The target was carbon monoxide dehydrogenase subunit G from Actinomycetes, possibly a single domain of it.

Target sequence: MRLIHTVSVEAAPDAVFALLSDVPTVASCMPGAALEGRDGDAWRGAVTIKVGPISAAYAGTVRFLEVDAEKRRLRVHASGADTHGSGDAEAEVSLEVVPDQDGAQLNLSTDLVIRGKIAQFGKGAIGAVSDKILQQFAQNLGNLLRQGGVEASPPPARRPPRPPPRPGHPVSSTQWC

Starting binder sequence: SKEGFKESMLKLYKEIIDEYPDEQREILIERNGGKPSEEYTDKNVRKQILELIPMLTFIFFLQ

The predicted pose of the binder on its target:
């Protein structure tokens, strides 16, 4: 099945792309997500979520097919399975971040194949649930980036470092060269 | 904050699990020739919806 999503983020396009391409930082923001290792172009990881008496877990690999920071485009192949063997999935996700007024727009196209019990979901339900998750993520991402919650954490690759202000200070200390 | 980010995502997951069981049950009944089944209990349908969430999180966000 193919899923198409368009969501808005109230933050600069380059900041949005930098965060979305930072796998460890995104994983640290998502409930139950854990990275288990990296093997060349692939990341291994899992997501475990518990809500009351029910829980579910998914584990798999993600392989980068294309990363273009100049065009703010990502393509990935993802595959994995539910840890109890109730289903598996394979996906190719294409993501682009474009300017939209004072913020950004995320354009996602996902080719998804699902097998097992989880394939009993309809495309409409999968699309609707995916849209809700993506909309909330985009809102949270905009809030995080505008409030400066990530500005000090990720390297400021898109902001040149300012020299430390030392007005009227003699250069008697060389701790900084 | 990242904790706030994570908390709001988890709140949404709980809302999804509460919102979609009736719609999903109707789809399952239709595929079963219009007949309900003991497999379409509220707990089982909510578990199915929950199983979708880690998969989608992995696919969309661990990239």
């Amino acid at each position: 099945m193919r899923l198409i999503h368009t969501v808005s983020v109230e933050a600069a396009p380059d900041a949005v792309f930098a965060l979305l391409s930072d796998v460890p930082t995104v994983a640290s923001c998502m409930p139950g997500a854990a990275l288990e290792g990296r093997d060349g172009d692939a990341w291994r990881g899992a997501v475990t979520i518990k809500v009351g008496p029910i829980s579910a877990a998914y584990a798999g690999t993600v392989r980068f097919l294309e990363v273009d920071a100049e065009k703010r485009r990502l393509r990935v192949h993802a595959s994995g399975a539910d840890t109890h063997g109730s289903g598996d999935a394979e996906a190719e996700v294409s993501l682009e971040v474009v300017p939209d007024q004072d913020g950004a727009q995320l354009n996602l196209s996902t080719d998804l194949v699902i097998r097992g019990k989880i394939a009993q979901f309809g495309k409409g339900a999968i699309g609707a649930v995916s849209d809700k998750i993506l909309q909330q993520f985009a809102q949270n991402l905009g809030n995080l980036l505008r409030q400066g919650g990530v500005e000090a954490s990720p390297p400021p690759a898109r902001r040149p470092p300012r020299p430390p202000p030392r007005p009227g200070h003699p250069v008697s200390s060389t701790q900084w060269c | 904050s990242k904790e706030g980010f994570k908390e709001s995502m988890l709140k949404l997951y709980k809302e999804i699990i509460d919102e979609y069981p009736d719609e999903q049950r109707e789809i399952l009944i239709e595929r079963n020739g219009g007949k309900p089944s003991e497999e379409y209990t509220d707990k089982n349908v909510r578990k199915q919806i929950l199983e979708l969430i880690p998969m989608l999180t992995f696919i969309f966000f661990l990239q």

All structures and binding effects described here were computed, and none was measured experimentally.

## Round 1

The edit P54T replaced a proline in the binder's second helix that rested against target strand residues Val47, Ile49, Ala56 and Ala57. Binding was predicted to improve, and this design became the reference. Thr54 exchanged the contact with target Ile49 for one with Tyr58. Threonine may have helped by remaining compact while supplying the backbone NH that proline lacks for helical hydrogen bonding.

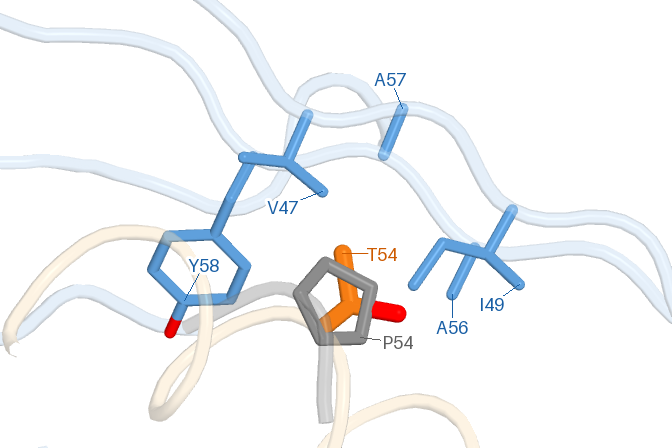
P54T, with the old side chain in gray, the new one in orange, and target Val47, Ile49, Ala56, Ala57 and Tyr58 in blue. In every panel, a dashed line is a polar contact in that particular model; only those that persist from model to model count as bonds in the text.

## Round 2

Q48L+L62F altered binder Gln48, which touched target Phe121, and binder Leu62, which lay against target Ala27, Leu35 and Gly45 to Val47. The modelled hold on the target was neither tighter nor looser, and the reference was kept. Leu48 added target Lys117, while Phe62 reached target Ala33, Ala34 and Val62. The wider contact brought no evident benefit, although opposing effects could have cancelled.

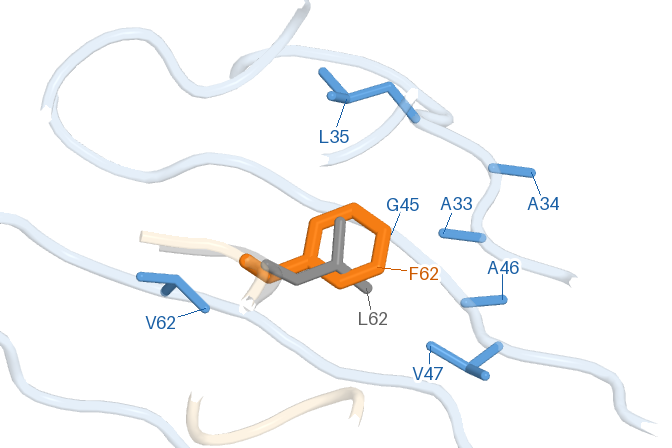
L62F beside target Ala33, Ala34, Leu35, Gly45, Ala46, Val47 and Val62.

## Round 3

L12A+Q48L shortened first-helix Leu12, which touched target Ile133 and Gln136, and again replaced binder Gln48 beside target Phe121. The predicted consequence was strengthened binding, and both edits entered the reference. Ala12 retained only target Gln136, and Leu48 met target Lys117 and Phe121. Binder Tyr20 and Leu28 also reached that ring, and binder Asn32 hydrogen-bonded to target Gln120. A better nonpolar enclosure of the ring was a plausible cause, but neither edit was tested alone.

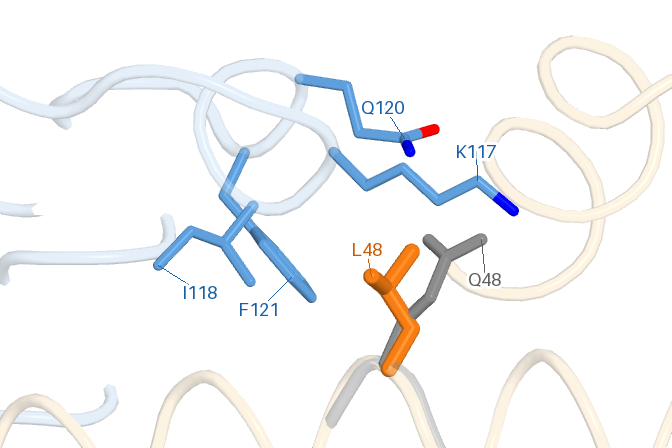
Q48L beside target Lys117, Ile118, Gln120 and Phe121.

## Round 4

L10I replaced a first-helix leucine that contacted target loop residue Pro31. The computed effect on binding was negligible, and the edit was not retained. Ile10 made the same contact, suggesting that either branched hydrocarbon could cover the proline ring.

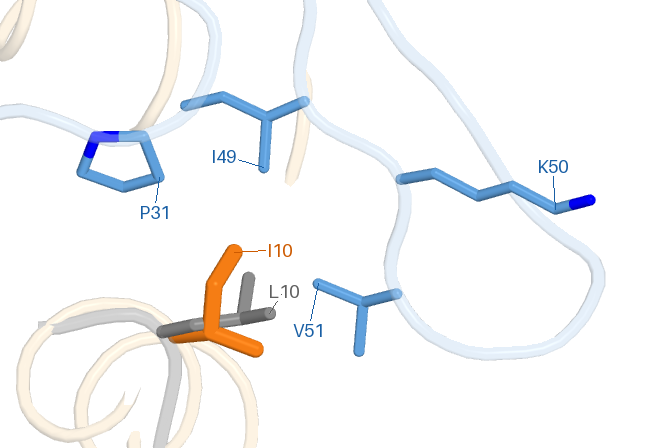
L10I with target Pro31, Ile49, Lys50 and Val51.

## Round 5

L48F put an aromatic ring in place of the second-helix leucine that lay against target Lys117 and Phe121. Predicted binding loosened, so Leu48 stayed. Phe48 had the same partners, and the contacts did not explain the decline. A broad, rigid ring may have fitted this space less well than leucine.

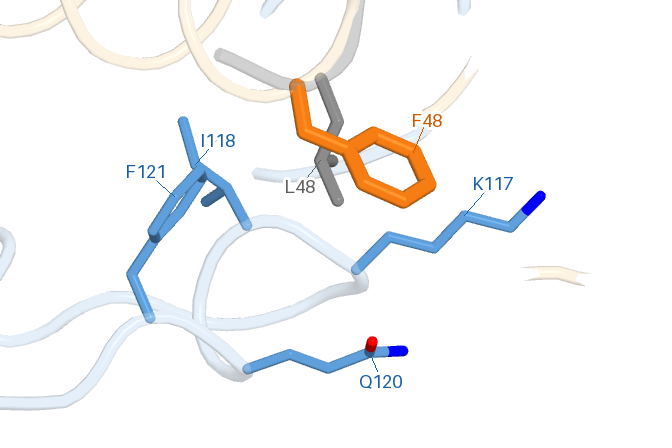
L48F near target Lys117, Ile118, Gln120 and Phe121.

## Round 6

K2P+T54P replaced binder Lys2, which hydrogen-bonded to target Ser28 and touched Cys29, and restored proline at binder position 54, over target Val47, Ile49, Ala56 and Ala57. The expected consequence was much weaker binding, and both edits were discarded. Pro2 lost the lysine's partners and met the target's terminal Cys177 instead, while Pro54 kept the threonine's neighbors. Round 1 suggested that Pro54 bore some of the cost, and the lost hydrogen bond may have added to it.

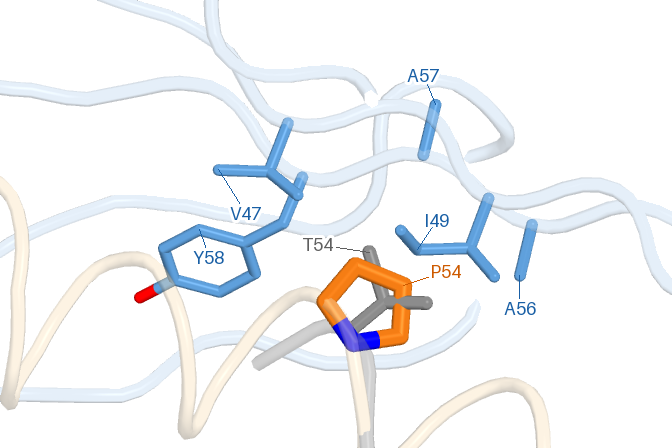
T54P against target Val47, Ile49, Ala56, Ala57 and Tyr58.

## Round 7

F5W+I49M+L52R altered three hydrophobic binder residues. Phe5 sat among target Cys29, Phe137, Asn140, Leu141 and Leu144, Ile49 touched target Phe121, and Leu52 lay against target Phe121, Ile126 and Val129. Binding was predicted to be severely compromised, leaving the reference unchanged. The new side chains kept those neighbors, but a backbone hydrogen bond between binder position 5 and target Asn140 disappeared. Arg52 placed a charge in nonpolar surroundings without a salt bridge, and Trp5 may have been too bulky, though their effects could not be separated.

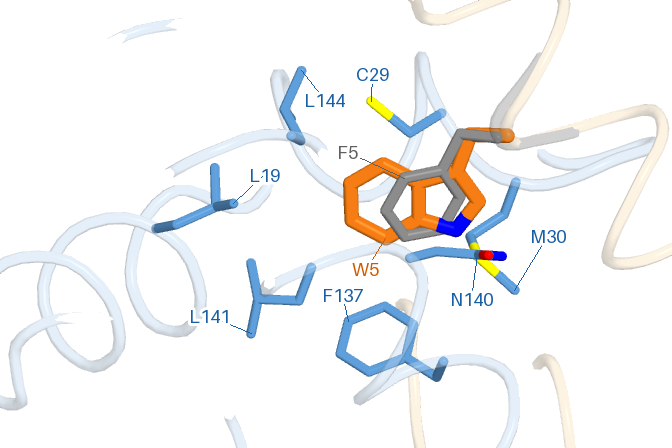
F5W among target Leu19, Cys29, Met30, Phe137, Asn140, Leu141 and Leu144.

## Round 8

T54F+M55S changed adjacent second-helix residues: Thr54, over target Val47, Ile49, Ala56 and Ala57, and Met55, against target Tyr58, Ala89, Ile114 and Ile118. The modelled hold became far looser, and neither edit was kept. Phe54 lost target Ala57, while Ser55 hydrogen-bonded to target Tyr58 but reached none of methionine's other partners. Vacating a hydrophobic pocket, crowding the neighboring strands, or both could have been responsible.

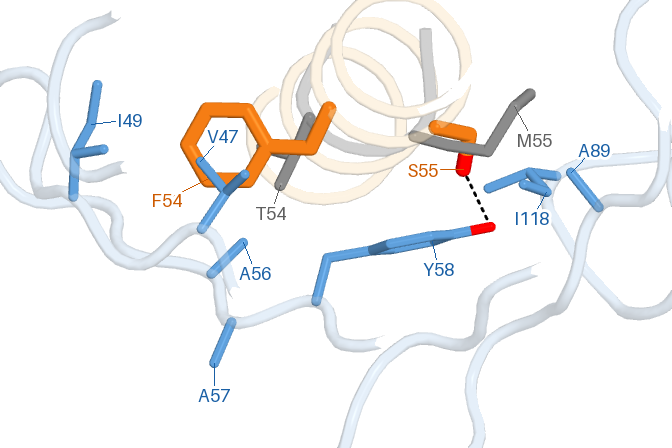
T54F+M55S with target Val47, Ile49, Ala56, Ala57, Tyr58, Ala89 and Ile118.

## Round 9

R31Q replaced the first-helix arginine that hydrogen-bonded to the backbone of target Gln120. Predicted binding was essentially preserved, and the reference stood. Gln31 only grazed that target residue, so the hydrogen bond appeared dispensable, at least with another polar side chain in place.

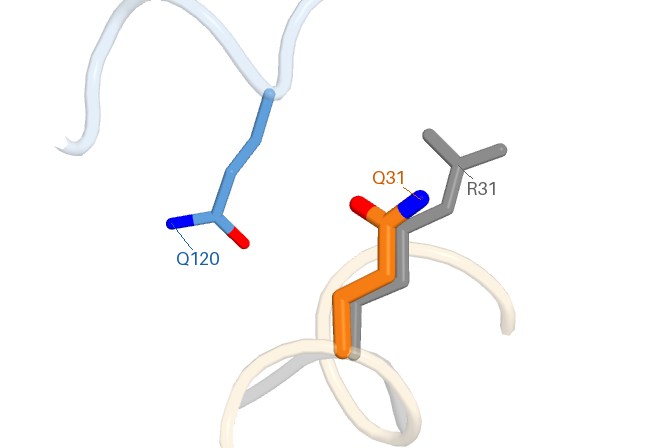
R31Q opposite target Gln120.

## Round 10

R46K+L48M exchanged binder Arg46, in marginal contact with target Ile54, and binder Leu48, against target Lys117 and Phe121. The prediction was for compromised binding, and the pair was dropped. Both replacements kept the same partners, but binder Tyr20 moved from target Phe121 to Val129 and Lys132. Flexible methionine may have supported the cluster around the ring less well than leucine, although Lys46 could also have contributed.

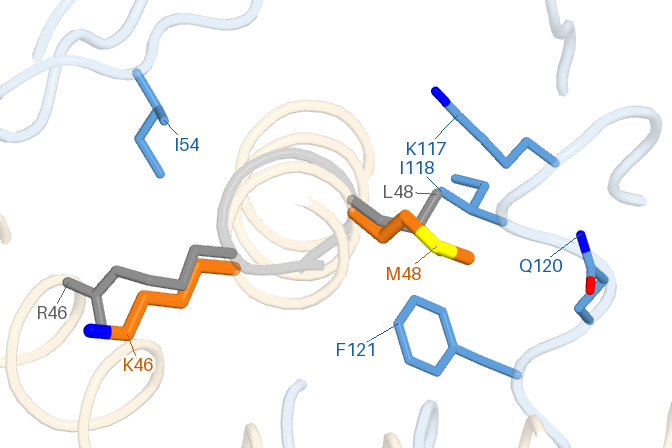
R46K+L48M with target Ile54, Lys117, Ile118, Gln120 and Phe121.

## Round 11

A12T+N32T+L56H replaced binder Ala12, beside target Gln136; binder Asn32, hydrogen-bonded to target Gln120; and binder Leu56, against target helix residues Val129, Ser130 and Ile133. The computed hold was looser, so the reference remained. Thr12 and His56 formed hydrogen bonds to target Gln136 and Ser130, respectively, while Thr32 lost its bond. His56 also traded target Val129 for Leu134. The new bonds may not have repaid the burial of polar histidine against a largely hydrophobic helix face, but no edit was isolated.

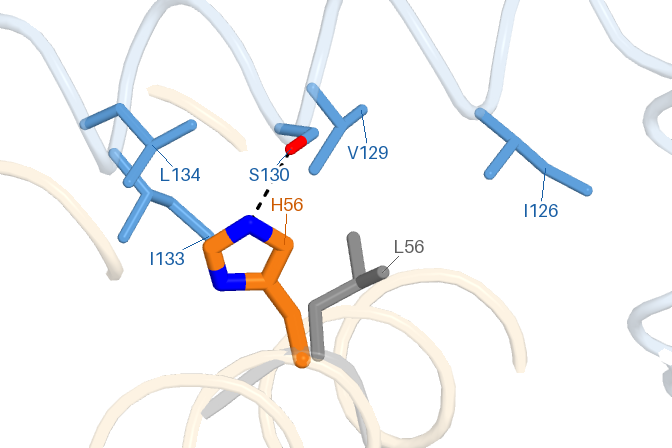
L56H against target Ile126, Val129, Ser130, Ile133 and Leu134.

## Round 12

K2Y+S8Q+L50F altered binder Lys2, at target Ser28 and Cys29; binder Ser8, only loosely near target Gln136 and Asn140; and binder Leu50, against target Ile49, Val51 and Ile54 to Ala56. Greatly weakened binding was predicted, and all three were discarded. Tyr2 reached target Leu144 but lost the Ser28 hydrogen bond, Gln8 touched target Asn140, and Phe50 added target Lys50. Binder Ile17 left target Val51, and binder Tyr20 and Leu28 left target Phe121, hinting that the added bulk displaced the first helix.

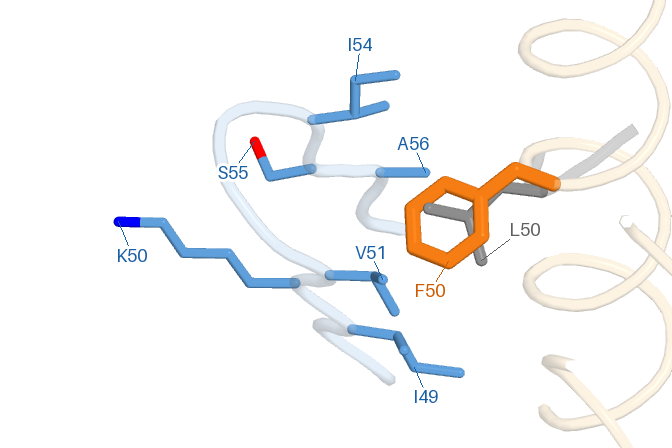
L50F beside target Ile49, Lys50, Val51, Ile54, Ser55 and Ala56.

## Round 13

R31A+L48Q removed the arginine that bonded to the backbone of target Gln120 and restored glutamine at binder position 48, where leucine touched target Lys117 and Phe121. Binding was expected to suffer, and the reference was retained. Ala31 made no persistent contact, and Gln48 gave up target Lys117 while hydrogen-bonding to Gln120. Binder Tyr20 and Leu28 left target Phe121. Since round 9 had tolerated losing arginine, disruption of this nonpolar cluster was a plausible cause, though alanine may also have mattered.

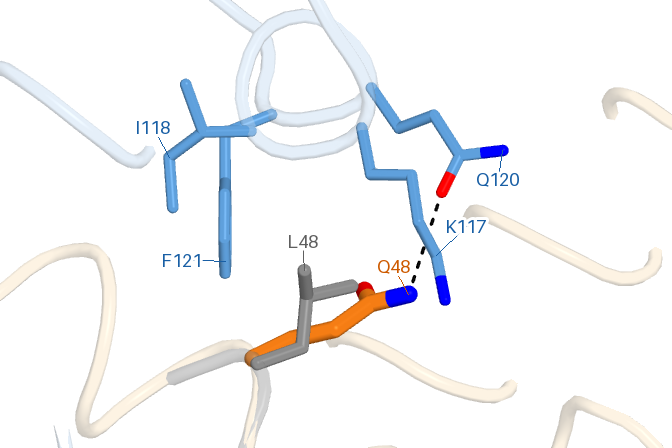
L48Q near target Lys117, Ile118, Gln120 and Phe121.

## Round 14

R31Y substituted tyrosine for the binder arginine that hydrogen-bonded to the backbone of target Gln120. The modelled hold loosened, and Arg31 was kept. Tyr31 leaned on that glutamine without a hydrogen bond. Binder Asn32 lost its own bond to it, binder Tyr40 gained one, and binder Tyr20 left target Phe121. Because Gln31 had been tolerated, rearrangement around the bulky ring seemed a likelier cause than loss of arginine's bond.

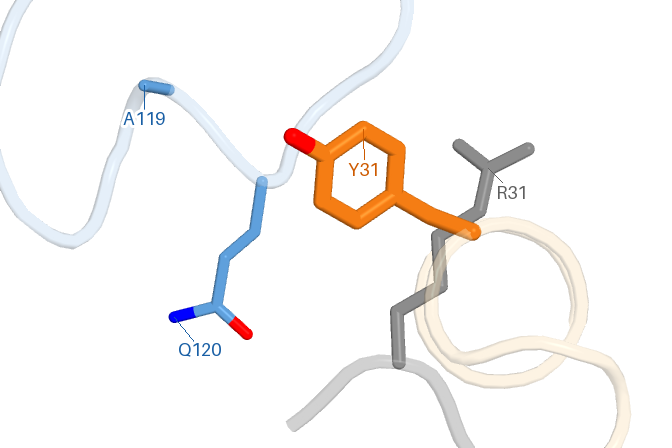
R31Y near target Ala119 and Gln120, with the old binder superimposed on the new pose.

## Round 15

I16E introduced a charge at a first-helix position that contacted target Val129 and Lys132. Binding was predicted to be about the same, and the edit was not carried forward. Glu16 still touched target Val129 and formed a salt bridge with Lys132, which may have just offset the loss of hydrophobic character.

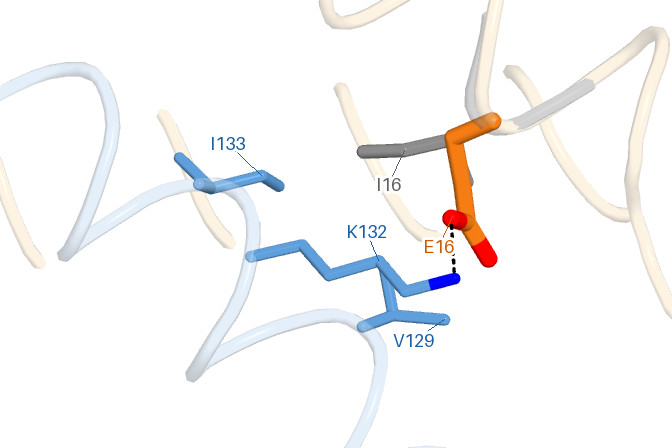
I16E beside target Val129, Lys132 and Ile133.

## Round 16

M9Q+K14Q+F60L changed binder Met9, against target Met30, Pro31, Gln136 and Phe137; binder Lys14, against target Val51; and binder Phe60, among target Leu108, Thr110, Ser130 and Leu134. The predicted hold was looser, and the reference stood. Both glutamines kept the earlier partners, and Gln9 added hydrogen bonds to target Asn140 and the backbone of Ile133 and Phe137. Leu60 reached only target Leu134. An underfilled pocket there, or a buried amide at binder position 9, may have outweighed the new bonds.

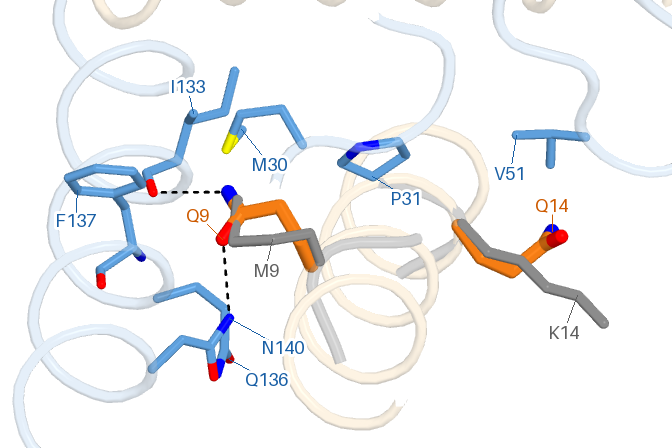
M9Q+K14Q with target Met30, Pro31, Val51, Ile133, Gln136, Phe137 and Asn140.

## Round 17

T57L enlarged a second-helix threonine that touched target Val47. The computed consequence was weakened binding, so Thr57 remained. Leu57 additionally reached target Ile49, but binder Tyr13 lost target Ile133 and binder Phe5 lost target Leu141. The larger side chain may have nudged the first helix away from these partners.

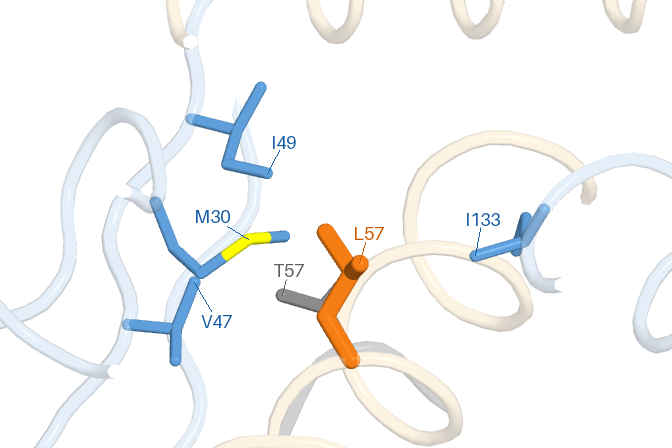
T57L among target Met30, Val47, Ile49 and Ile133.

## Round 18

F5S+M9S+L10K made three first-helix residues polar. Phe5 had occupied the site bounded by target Cys29, Phe137, Asn140, Leu141 and Leu144, Met9 had touched target Met30, Pro31, Gln136 and Phe137, and Leu10 had covered target Pro31. Binding was predicted to be badly compromised, and the edits were discarded. Ser5 retained only target Asn140, Ser9 touched target Pro31 and hydrogen-bonded to Asn140, and Lys10 had no lasting partner. Together they probably stripped this helix of its hydrophobic anchor.

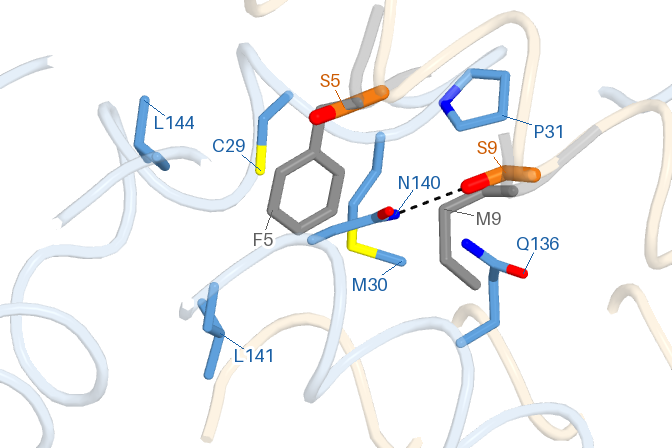
F5S+M9S with target Cys29, Met30, Pro31, Gln136, Asn140, Leu141 and Leu144.

## Round 19

Q24F+P36N+E38D changed Gln24 in the binder's first helix and Pro36 and Glu38 in its connecting loop, none of which had a persistent target contact in the reference. The modelled hold tightened, and this design became the reference. Phe24 settled against target Phe121, Ala125 and Val129, and binder Ile27 also reached target Phe121 as binder Tyr20 and Ile49 left it. Asn36 and Asp38 still had no lasting target partners. The new aromatic packing was the most direct explanation, although a contribution from the loop could not be excluded.

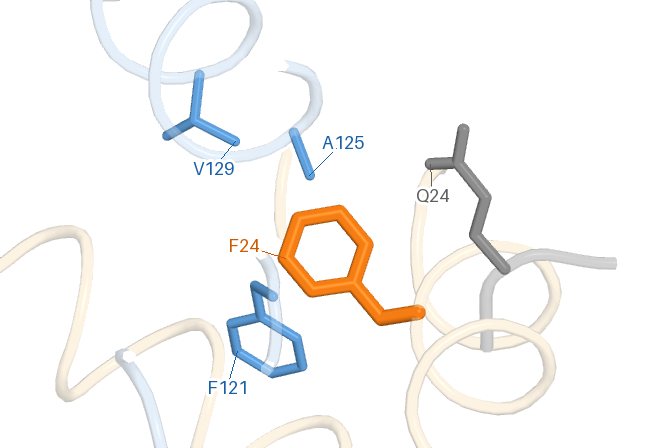
Q24F against target Phe121, Ala125 and Val129.

## Final design

The best design overall came from round 19 and carried L12A+Q24F+P36N+E38D+Q48L+P54T. It was predicted to bind far better than the starting binder, with a confidently modelled interface.

Final binder sequence: SKEGFKESMLKAYKEIIDEYPDEFREILIERNGGKNSDEYTDKNVRKLILELITMLTFIFFLQ

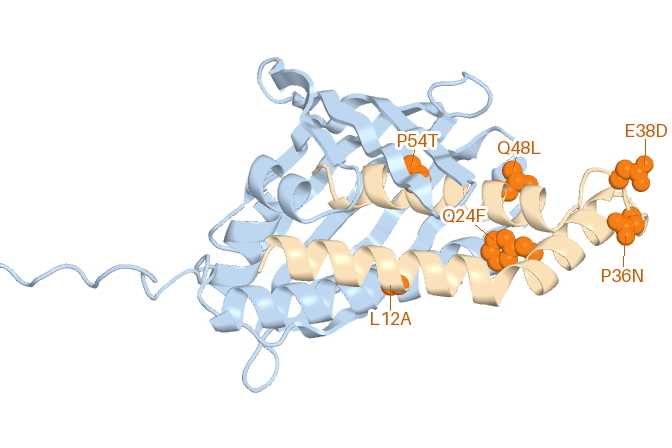
The final complex, with the target in pale blue, the binder in pale orange, and side chains that differ from the start as orange spheres.

## What the target favored

The predictions favored a largely hydrophobic interface with closely matched side-chain sizes. On the binder's first helix, Phe5, Met9 and Leu10 covered the patch around target Cys29, Met30, Pro31 and Phe137. On the second, Leu50, Leu52, Met55, Leu56 and Phe60 filled nonpolar sites along the target's strands and helices. Evidence for most of these came from combined edits, and binder Phe58 and Phe61, though extensively engaged, were never varied.

Target Phe121 appeared best served by a nonpolar enclosure, with leucine at binder position 48 and phenylalanine at 24. Near target Val47, compact threonine was preferred to proline at binder position 54 and to leucine at 57. There was latitude for isoleucine at binder position 10, glutamate at 16 and glutamine at 31.

The predictions argued against aromatic rings at binder positions 31 and 48, and against combinations that shrank the hydrophobic anchors, made them polar or charged, or replaced Lys2 opposite target Ser28. Extra hydrogen bonds or broader contact did not, by themselves, ensure better predicted binding.